# Nanobody substitutions at the interface with a YwqJ-like deaminase

The target is a YwqJ-like deaminase from Actinomycetes.

Target sequence: MAAPRMLPLTAGALLVNGTVHTHTSVRGDLAPNLHPVIRRFLDELPSGQRERFAGWCAEVVLLSDRLYEAEADGGSISPTQARSLLWGANVWVTRIREEGDPRDEEQQPPCRSCAALLDWLGVEGLA

Starting nanobody (VHH), numbered sequentially: QLQLQESGPGLVKPSETLSLTCTVSGGSITERYVAWGWIRQPPGKGLEWIGHIISGRNTHYNPSLENRVTISVDTSKNQFSLKLSSVTAADTAVYYCARVNFLEKNGLHRGQGTLVTVSS

The predicted pose of the binder on its target:
């Protein structure tokens, strides 16, 4: 018997390079395997900006997946190339709660770490 | 089965309001975790997300368009609409209505698009 799945806390959409990508936030014990450019950026943030669970956010996973996809044809993505690839993209993140919860489907603003990452990459949110 | 069809004028004068409607068939506009929205592509440029509405209640707009955008729904007709006020030549673009299911991988469906030209 399959166990009931825990609902993700958020889901996000990223519009970049003529395509929309969607992903939920990650739940579970293991952190997602983030692309090295993103992982290094988050690890090097000042302690006042470093949120413990930033790597589980829908927007961070979306960004990481784009960088891995760019490497599918070979090569590796530098920080400069990551910024070039993502600059001007749009992102939106929605909350997932039980039906009837007033917070359900509301926009989820990024945490401090994710906000710094989006700003560095030139990714803009919808308001 | 799911189909989205844009309709509305293809020519709008500067300073006026651009108005488009998207008719949805093969799906319900009230589905949870589905955003109904508008994307545009100006000539020679990339796609820009204009905004969306979720479940007929929560609207979110691209900040670059400020308070010029209104997205609304008519659930009885299974339609949603875009109004973009005070248009200029910079608003000339192909406009697409779109459905994004946030819980599905590759959850985007969009219409074929309609060109709206802003010109005197």
């Amino acid at each position: 018997m399959a166990a009931p799945r825990m609902l993700p806390l958020t889901a996000g959409a990223l519009l970049v390079n003529g395509t929309v990508h969607t992903h939920t936030s990650v739940r579970g014990d293991l952190a997602p395997n983030l692309h090295p450019v993103i992982r290094r950026f988050l690890d090097e943030l000042p302690s006042g900006q470093r949120e413990r669970f930033a790597g589980w956010c829908a927007e961070v996973v979306l960004l990481s997946d784009r960088l891995y996809e760019a490497e599918a044809d070979g090569g590796s993505i530098s920080p400069t190339q990551a910024r070039s690839l993502l600059w001007g993209a749009n992102v939106w993140v929605t909350r997932i709660r039980e039906e009837g919860d007033p917070r359900d489907e509301e926009q989820q603003p990024p945490c401090r770490s994710c906000a710094a990452l989006l700003d560095w990459l030139g990714v803009e949110g919808l308001a | 089965q799911l189909q989205l069809q844009e309709s509305g004028p293809g020519l709008v004068k500067p300073s006026e309001t651009l108005s488009l409607t998207c008719t949805v068939s093969g799906g319900s506009i009230t589905e949870r975790y589905v955003a109904w929205g508008w994307i545009r592509q100006p000539p020679g440029k990339g796609l820009e997300w204009i905004g969306h509405i979720i479940s007929g209640r929560n609207t979110h707009y691209n900040p670059s368009l400020e308070n010029r955008v209104t997205i609304s729904v008519d659930t009885s007709k299974n339609q949603f609409s875009l109004k973009l006020s005070s248009v200029t030549a910079a608003d000339t673009a192909v406009y697409y209505c779109a459905r994004v299911n946030f819980l599905e991988k590759n959850g985007l469906h969009r219409g074929q698009g309609t060109l709206v030209t802003v010109s005197s």

All structures and binding effects described here are computed predictions, not measurements.

## 1. R32->E

Substituting R32->E in CDR1 is predicted to weaken binding. In the starting design, the arginine forms a salt bridge with target D104, hydrogen-bonds to the backbone of target R97 and rests against target E99. The glutamate cannot be placed reliably, so its contacts are unknown, but a negative charge is probably unwelcome beside this acidic loop. The starting design remains the parent sequence, on which the next design is built.

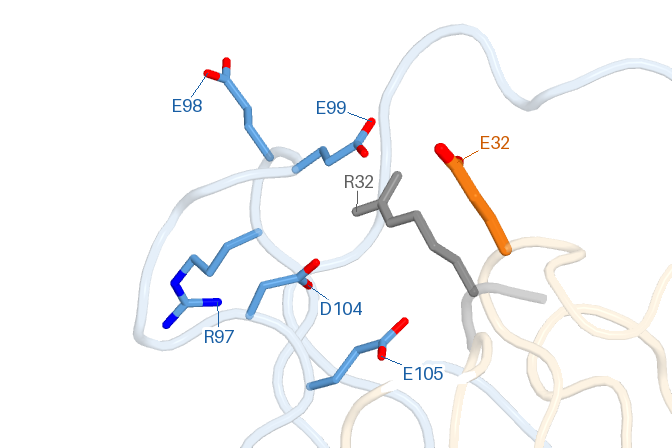
R32->E near target R97, E99 and D104, with the old side chain in gray, the new one in orange and target residues in blue. Here and below, any dashes link polar atoms that lie close in one sampled model; the text goes by what most predictions agree on, which may be fewer bonds.

## 2. N101->G

The CDR3 substitution N101->G leaves predicted binding essentially unchanged. Asparagine and glycine alike only graze target T22, which suggests that the side chain contributes little. Framework residue W49 loses its contact with target V20 at no evident net cost. The substitution is not kept.

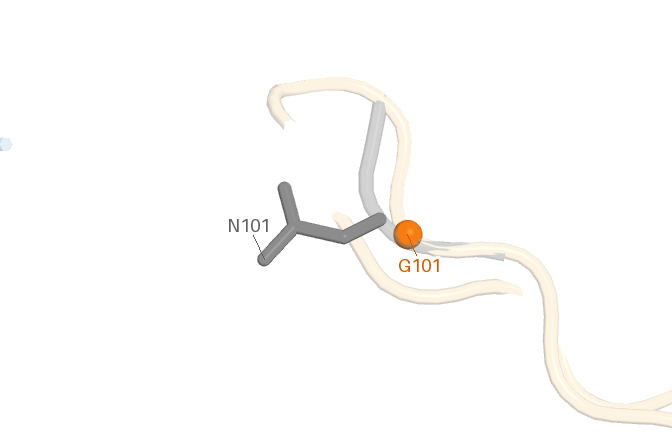
N101->G, with no target residue near enough to be drawn.

## 3. I54->F and E104->R

Combining I54->F in CDR2 with E104->R in CDR3 has a neutral predicted effect. I54 lies against target W92 and E105, whereas the phenylalanine meets target T94 and E105. Binder Y33 meanwhile loses its hydrogen bond to target D104 and its packing against target D104 and E105.

Binder position 104 hydrogen-bonds to target T22 through its backbone, and this bond survives the charge reversal. The two substitutions may each be neutral or may offset one another, and neither is carried forward.

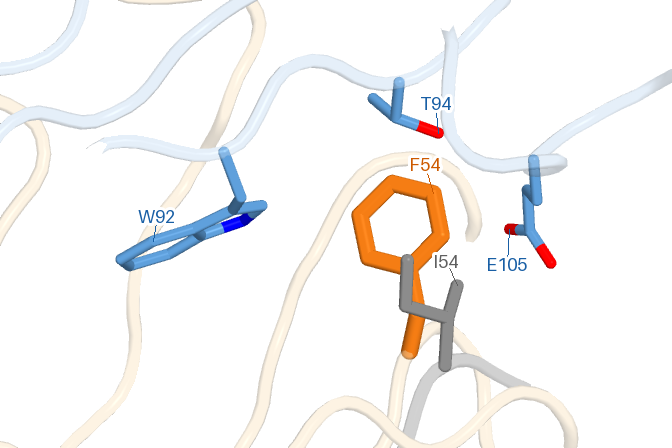
I54->F beside target W92, T94 and E105.

## 4. I54->L

With I54->L in CDR2, the design comes out ahead in the prediction. Leucine keeps the contact with target E105 and gives up the one with target W92, so the contacts alone do not explain the gain. The two side chains are hydrophobic isomers, and moving the branch one carbon farther from the backbone may allow an easier fit. L54 enters the parent sequence.

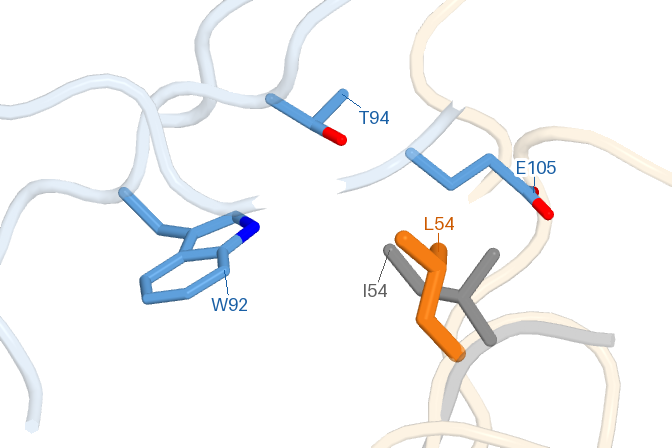
I54->L beside target W92, T94 and E105.

## 5. L108->V

The predicted effect of L108->V in CDR3 is negative. Both residues make a hydrophobic contact with V20 on a target strand, so no lost partner accounts for the result. Valine is shorter and may cover that surface less closely. The parent sequence retains L108.

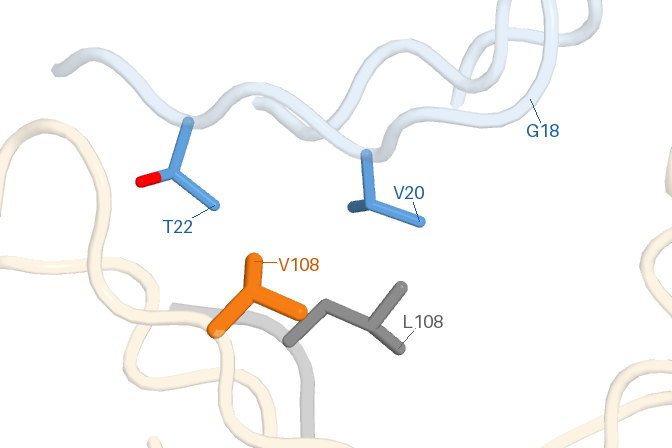
L108->V with target G18, V20 and T22.

## 6. Y33->K

The modelled interface deteriorates with Y33->K in CDR1. The tyrosine lies against target I96, D104 and E105, and hydrogen-bonds to target D104 and the backbone of target R97. Its own backbone bonds to target E105.

Lysine preserves that last bond and the packing against target I96 and E105, and forms a salt bridge with target D104. Binder H60 also gains a contact with target Q107. However, the bond to target R97 and the packing against target D104 disappear. A complementary charge appears unable to replace a broad aromatic ring bearing a well-placed hydroxyl, and Y33 stays.

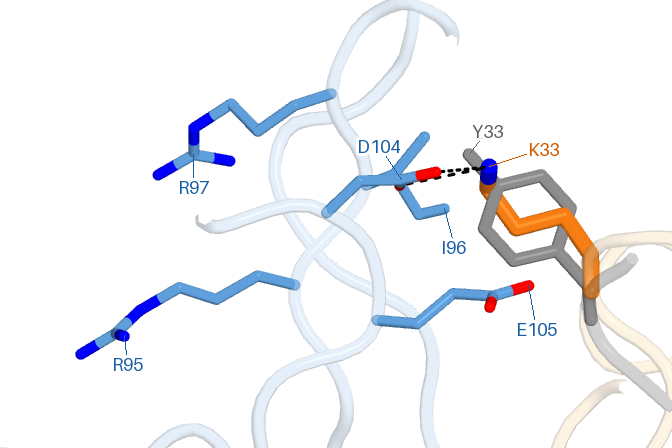
Y33->K among target I96, R97, D104 and E105.

## 7. S55->G

S55->G in CDR2 is predicted to strengthen binding. The serine's hydrogen bond to target E105 is lost, and glycine makes only marginal contact there. Its neighbours gain, however: binder L54 now reaches target T94, and binder N58 hydrogen-bonds to the backbone of target E105. Glycine permits backbone angles that other residues disfavor, which may let the loop settle more closely against the target. G55 joins L54 in the parent sequence.

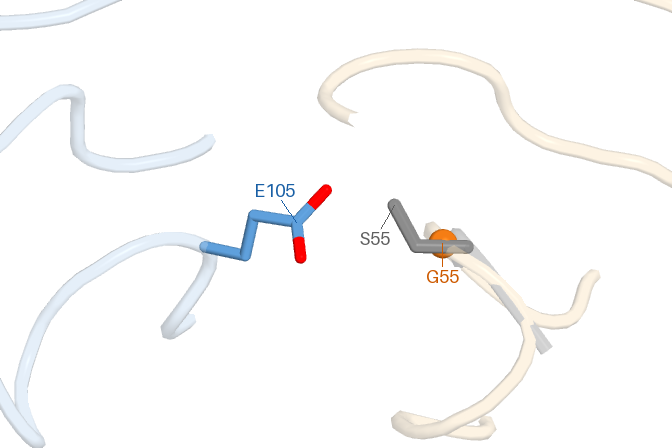
S55->G next to target E105.

## 8. Y33->N and N58->H

The design carrying Y33->N in CDR1 and N58->H in CDR2 comes out behind in the prediction. N33 retains only the hydrogen bond from its backbone to target E105, losing the tyrosine's packing and its bonds to target R97 and D104. H58 rests against target E105 but lacks the asparagine's hydrogen bond to that residue's backbone.

Loss of the ring is a plausible cause, consistent with design 6, although the two substitutions cannot be separated here. Both are discarded.

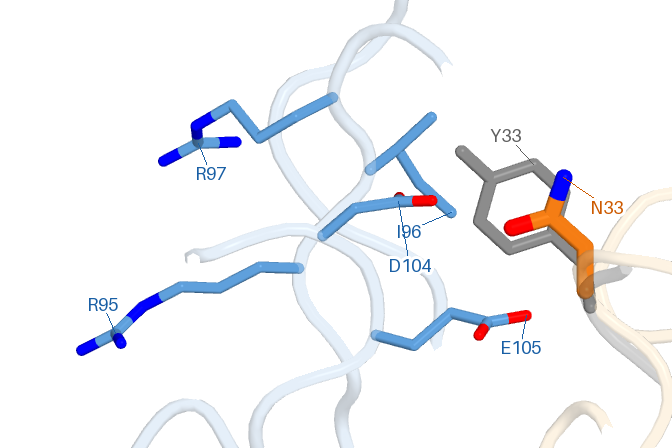
Y33->N among target I96, R97, D104 and E105.

## 9. T30->S

T30->S in CDR1 makes no appreciable difference to predicted binding. Neither residue holds a stable contact with the target, so removing a methyl group here probably leaves the binding surface as it was. The parent sequence keeps T30.

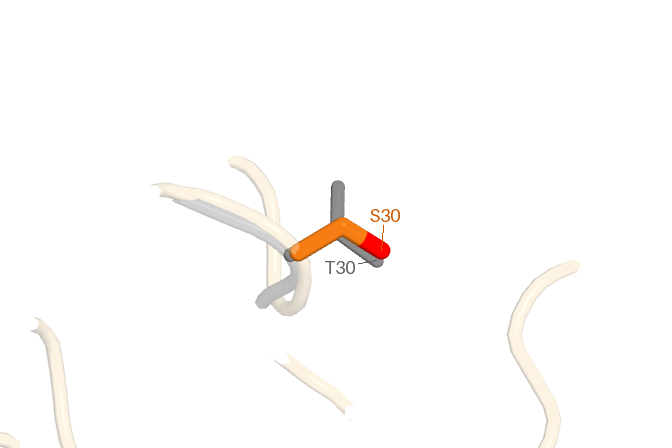
T30->S, with no target residue close enough to appear.

## 10. K105->R

With K105->R in CDR3, the prediction is level with that for the parent sequence. Both positively charged residues merely brush target T22, and arginine's extra hydrogen-bonding capacity finds no partner on the target. The substitution is not adopted.

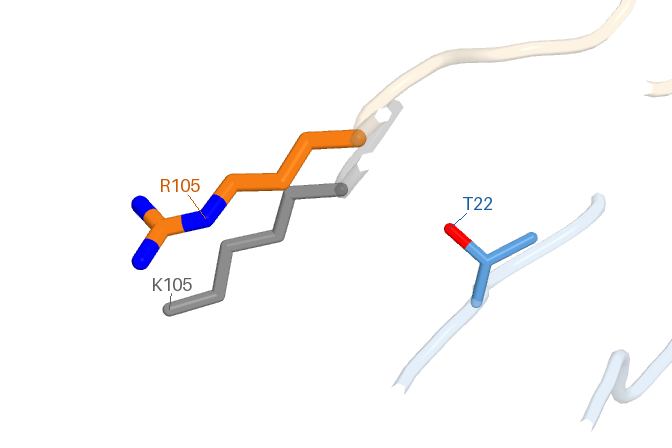
Binder K105->R near target T22.

## 11. H60->A and F102->L

The modelled interface improves when H60->A in CDR2 is paired with F102->L in CDR3. H60 lies against target W92, whereas the smaller alanine contacts target L126. F102 covers a strand surface formed by target A11, G12, A13, W92 and T94, and leucine keeps all of these partners except G12. Binder R32 also gains a contact with target E105.

Both substitutions remove a ring beside the bulky target W92, so relief of crowding is a possible explanation, but neither can be credited alone. A60 and L102 pass into the parent sequence together.

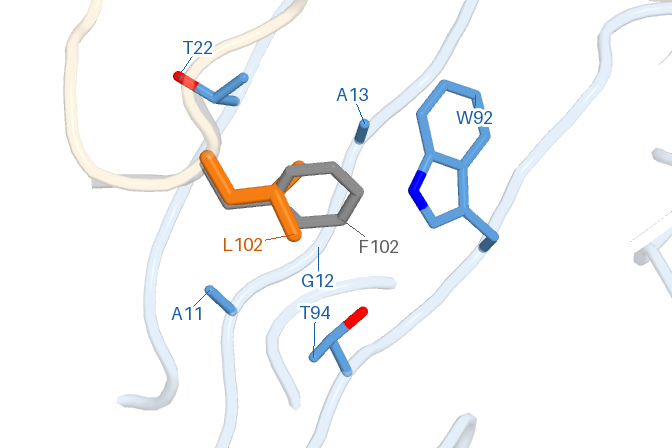
F102->L against target A11, G12, A13, W92 and T94.

## 12. L103->I

The predicted effect of L103->I in CDR3 is neutral. Leucine only skims target A11, T24 and I96, while isoleucine sits more firmly against I96. At the same time, the backbone of binder E104 loses its hydrogen bond to target T22. The gain and loss may cancel, and L103 is retained.

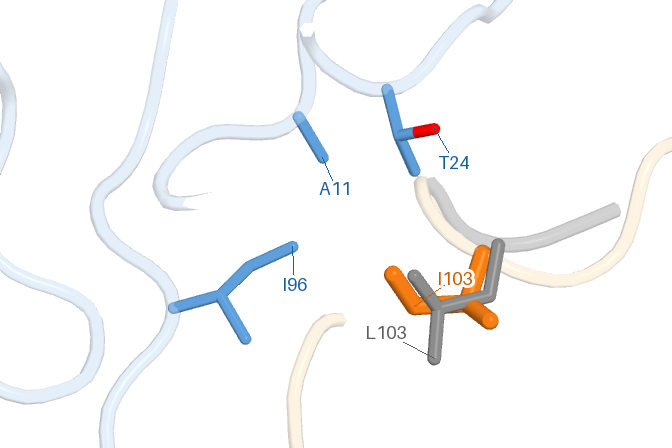
L103->I with target A11, T24 and I96.

## 13. L54->Q and L103->N

Together, L54->Q in CDR2 and L103->N in CDR3 leave predicted binding about where it was. L54 rests against target T94 and E105, whereas glutamine hydrogen-bonds to both and keeps the packing against T94. N103 has no persistent target contact in place of the leucine's glancing ones. Elsewhere, binder R32 loses contact with target E105, and binder L102 with target W92.

The new hydrogen bonds may be offset by the lost packing or by the cost of stripping water from polar groups. The parent sequence is unchanged.

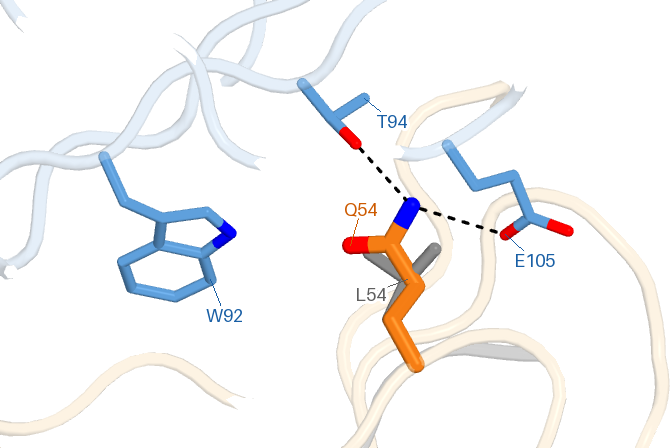
L54->Q beside target W92, T94 and E105.

## 14. K105->H

K105->H in CDR3 neither strengthens nor weakens binding in the prediction. Histidine, like lysine, makes only slight contact with target T22. Because histidine is mostly uncharged at neutral pH, the result suggests that a positive charge matters little at this peripheral position. The lysine stays.

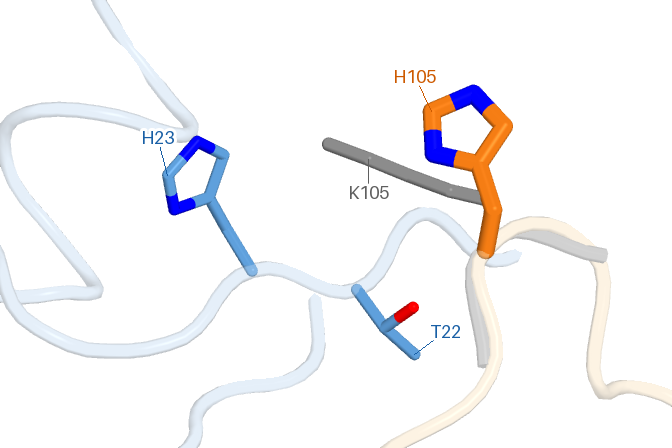
Binder K105->H near target T22 and H23.

## 15. H52->Q

H52->Q in CDR2 is predicted to weaken binding. Glutamine still contacts target W92, as histidine does, but binder L102 loses its contact with target A13. A flexible amide may cover the tryptophan less effectively than the flat imidazole ring. The parent sequence keeps H52.

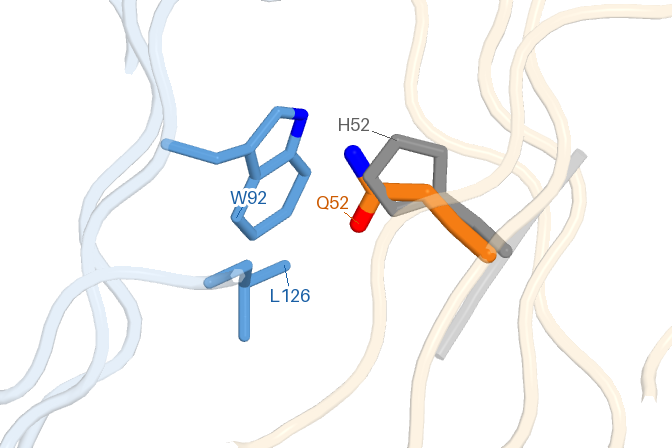
H52->Q with target W92 and L126.

## 16. H52->R

At the same CDR2 position, H52->R comes out even with the parent sequence in the prediction. Arginine maintains the contact with target W92 and adds a hydrogen bond to target Q107, while binder A35 also comes to rest against target W92. In exchange, binder R32 loses contact with target E105, and binder L102 with target A13.

The A13 contact is lost with both glutamine and arginine, so it does not distinguish their outcomes. Arginine's planar guanidinium group and the added contacts may provide compensation that glutamine lacks. With no net gain, H52 remains.

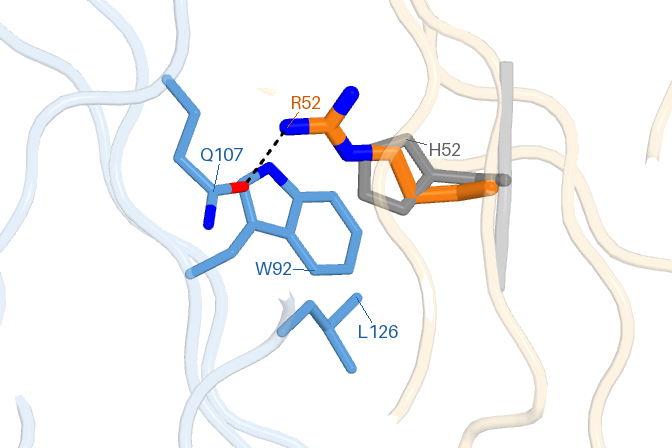
H52->R with target W92, Q107 and L126.

## 17. K105->R

The CDR3 substitution K105->R, now made in a parent sequence containing A60 and L102, again has a neutral predicted effect. Either residue stays at the fringe of target T22, as in design 10, so the intervening changes appear to give this side chain no new role. The substitution is not kept.

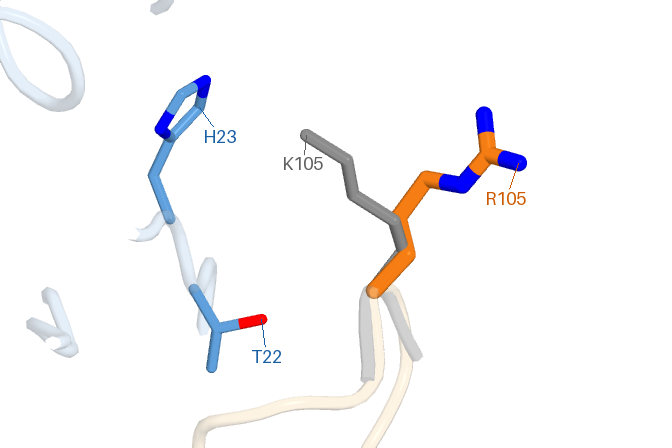
Binder K105->R near target T22 and H23.

## The resulting design and the target's preferences

Design 11 is the best overall, carrying I54->L, S55->G, H60->A and F102->L. It comes out far ahead of the starting nanobody in the prediction, and its interface is modelled with confidence.

Final sequence: QLQLQESGPGLVKPSETLSLTCTVSGGSITERYVAWGWIRQPPGKGLEWIGHILGGRNTAYNPSLENRVTISVDTSKNQFSLKLSSVTAADTAVYYCARVNLLEKNGLHRGQGTLVTVSS

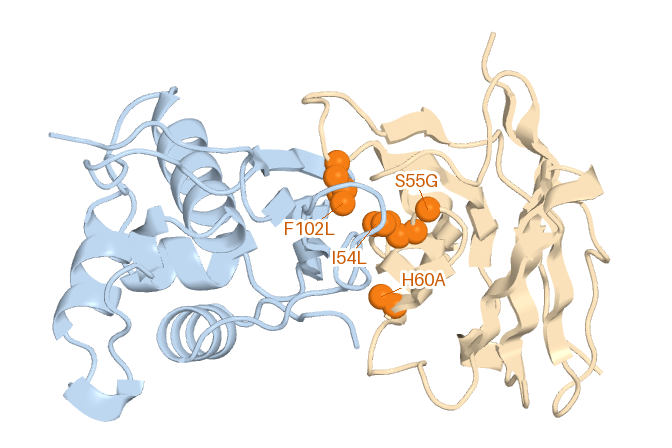
The whole final complex, with the target in pale blue, the binder in pale orange and side chains that differ from the start as orange spheres.

The predictions favor a binder that grips the target's acidic loop with CDR1 and covers the adjoining strands with mostly hydrophobic side chains. At the loop, binder R32 supplies a positive charge for target D104, and binder Y33 combines aromatic packing with hydrogen bonds. On the strands, binder V100 and L108 cover target V20, while binder L102 spans target A11, A13, W92 and T94. Histidine or arginine at binder position 52 suits target W92, and the smaller A60 and L102 are favored as a pair over the original ring-bearing residues.

In CDR2, the predictions favor leucine over isoleucine at position 54 and glycine over serine at position 55, with N58 bonding to the backbone of target E105. Binder framework residues L47, W49 and P63 and the backbone of binder Y61 also contact the target, but their preferences are untested. Binder E104 contributes through its backbone, and the substitutions tried at binder positions 30, 101, 103 and 105 bring no predicted gain.

The changes to avoid, according to the predictions, are an acidic residue at binder position 32, loss of the tyrosine at 33, glutamine at 52 and shortening of L108 to valine.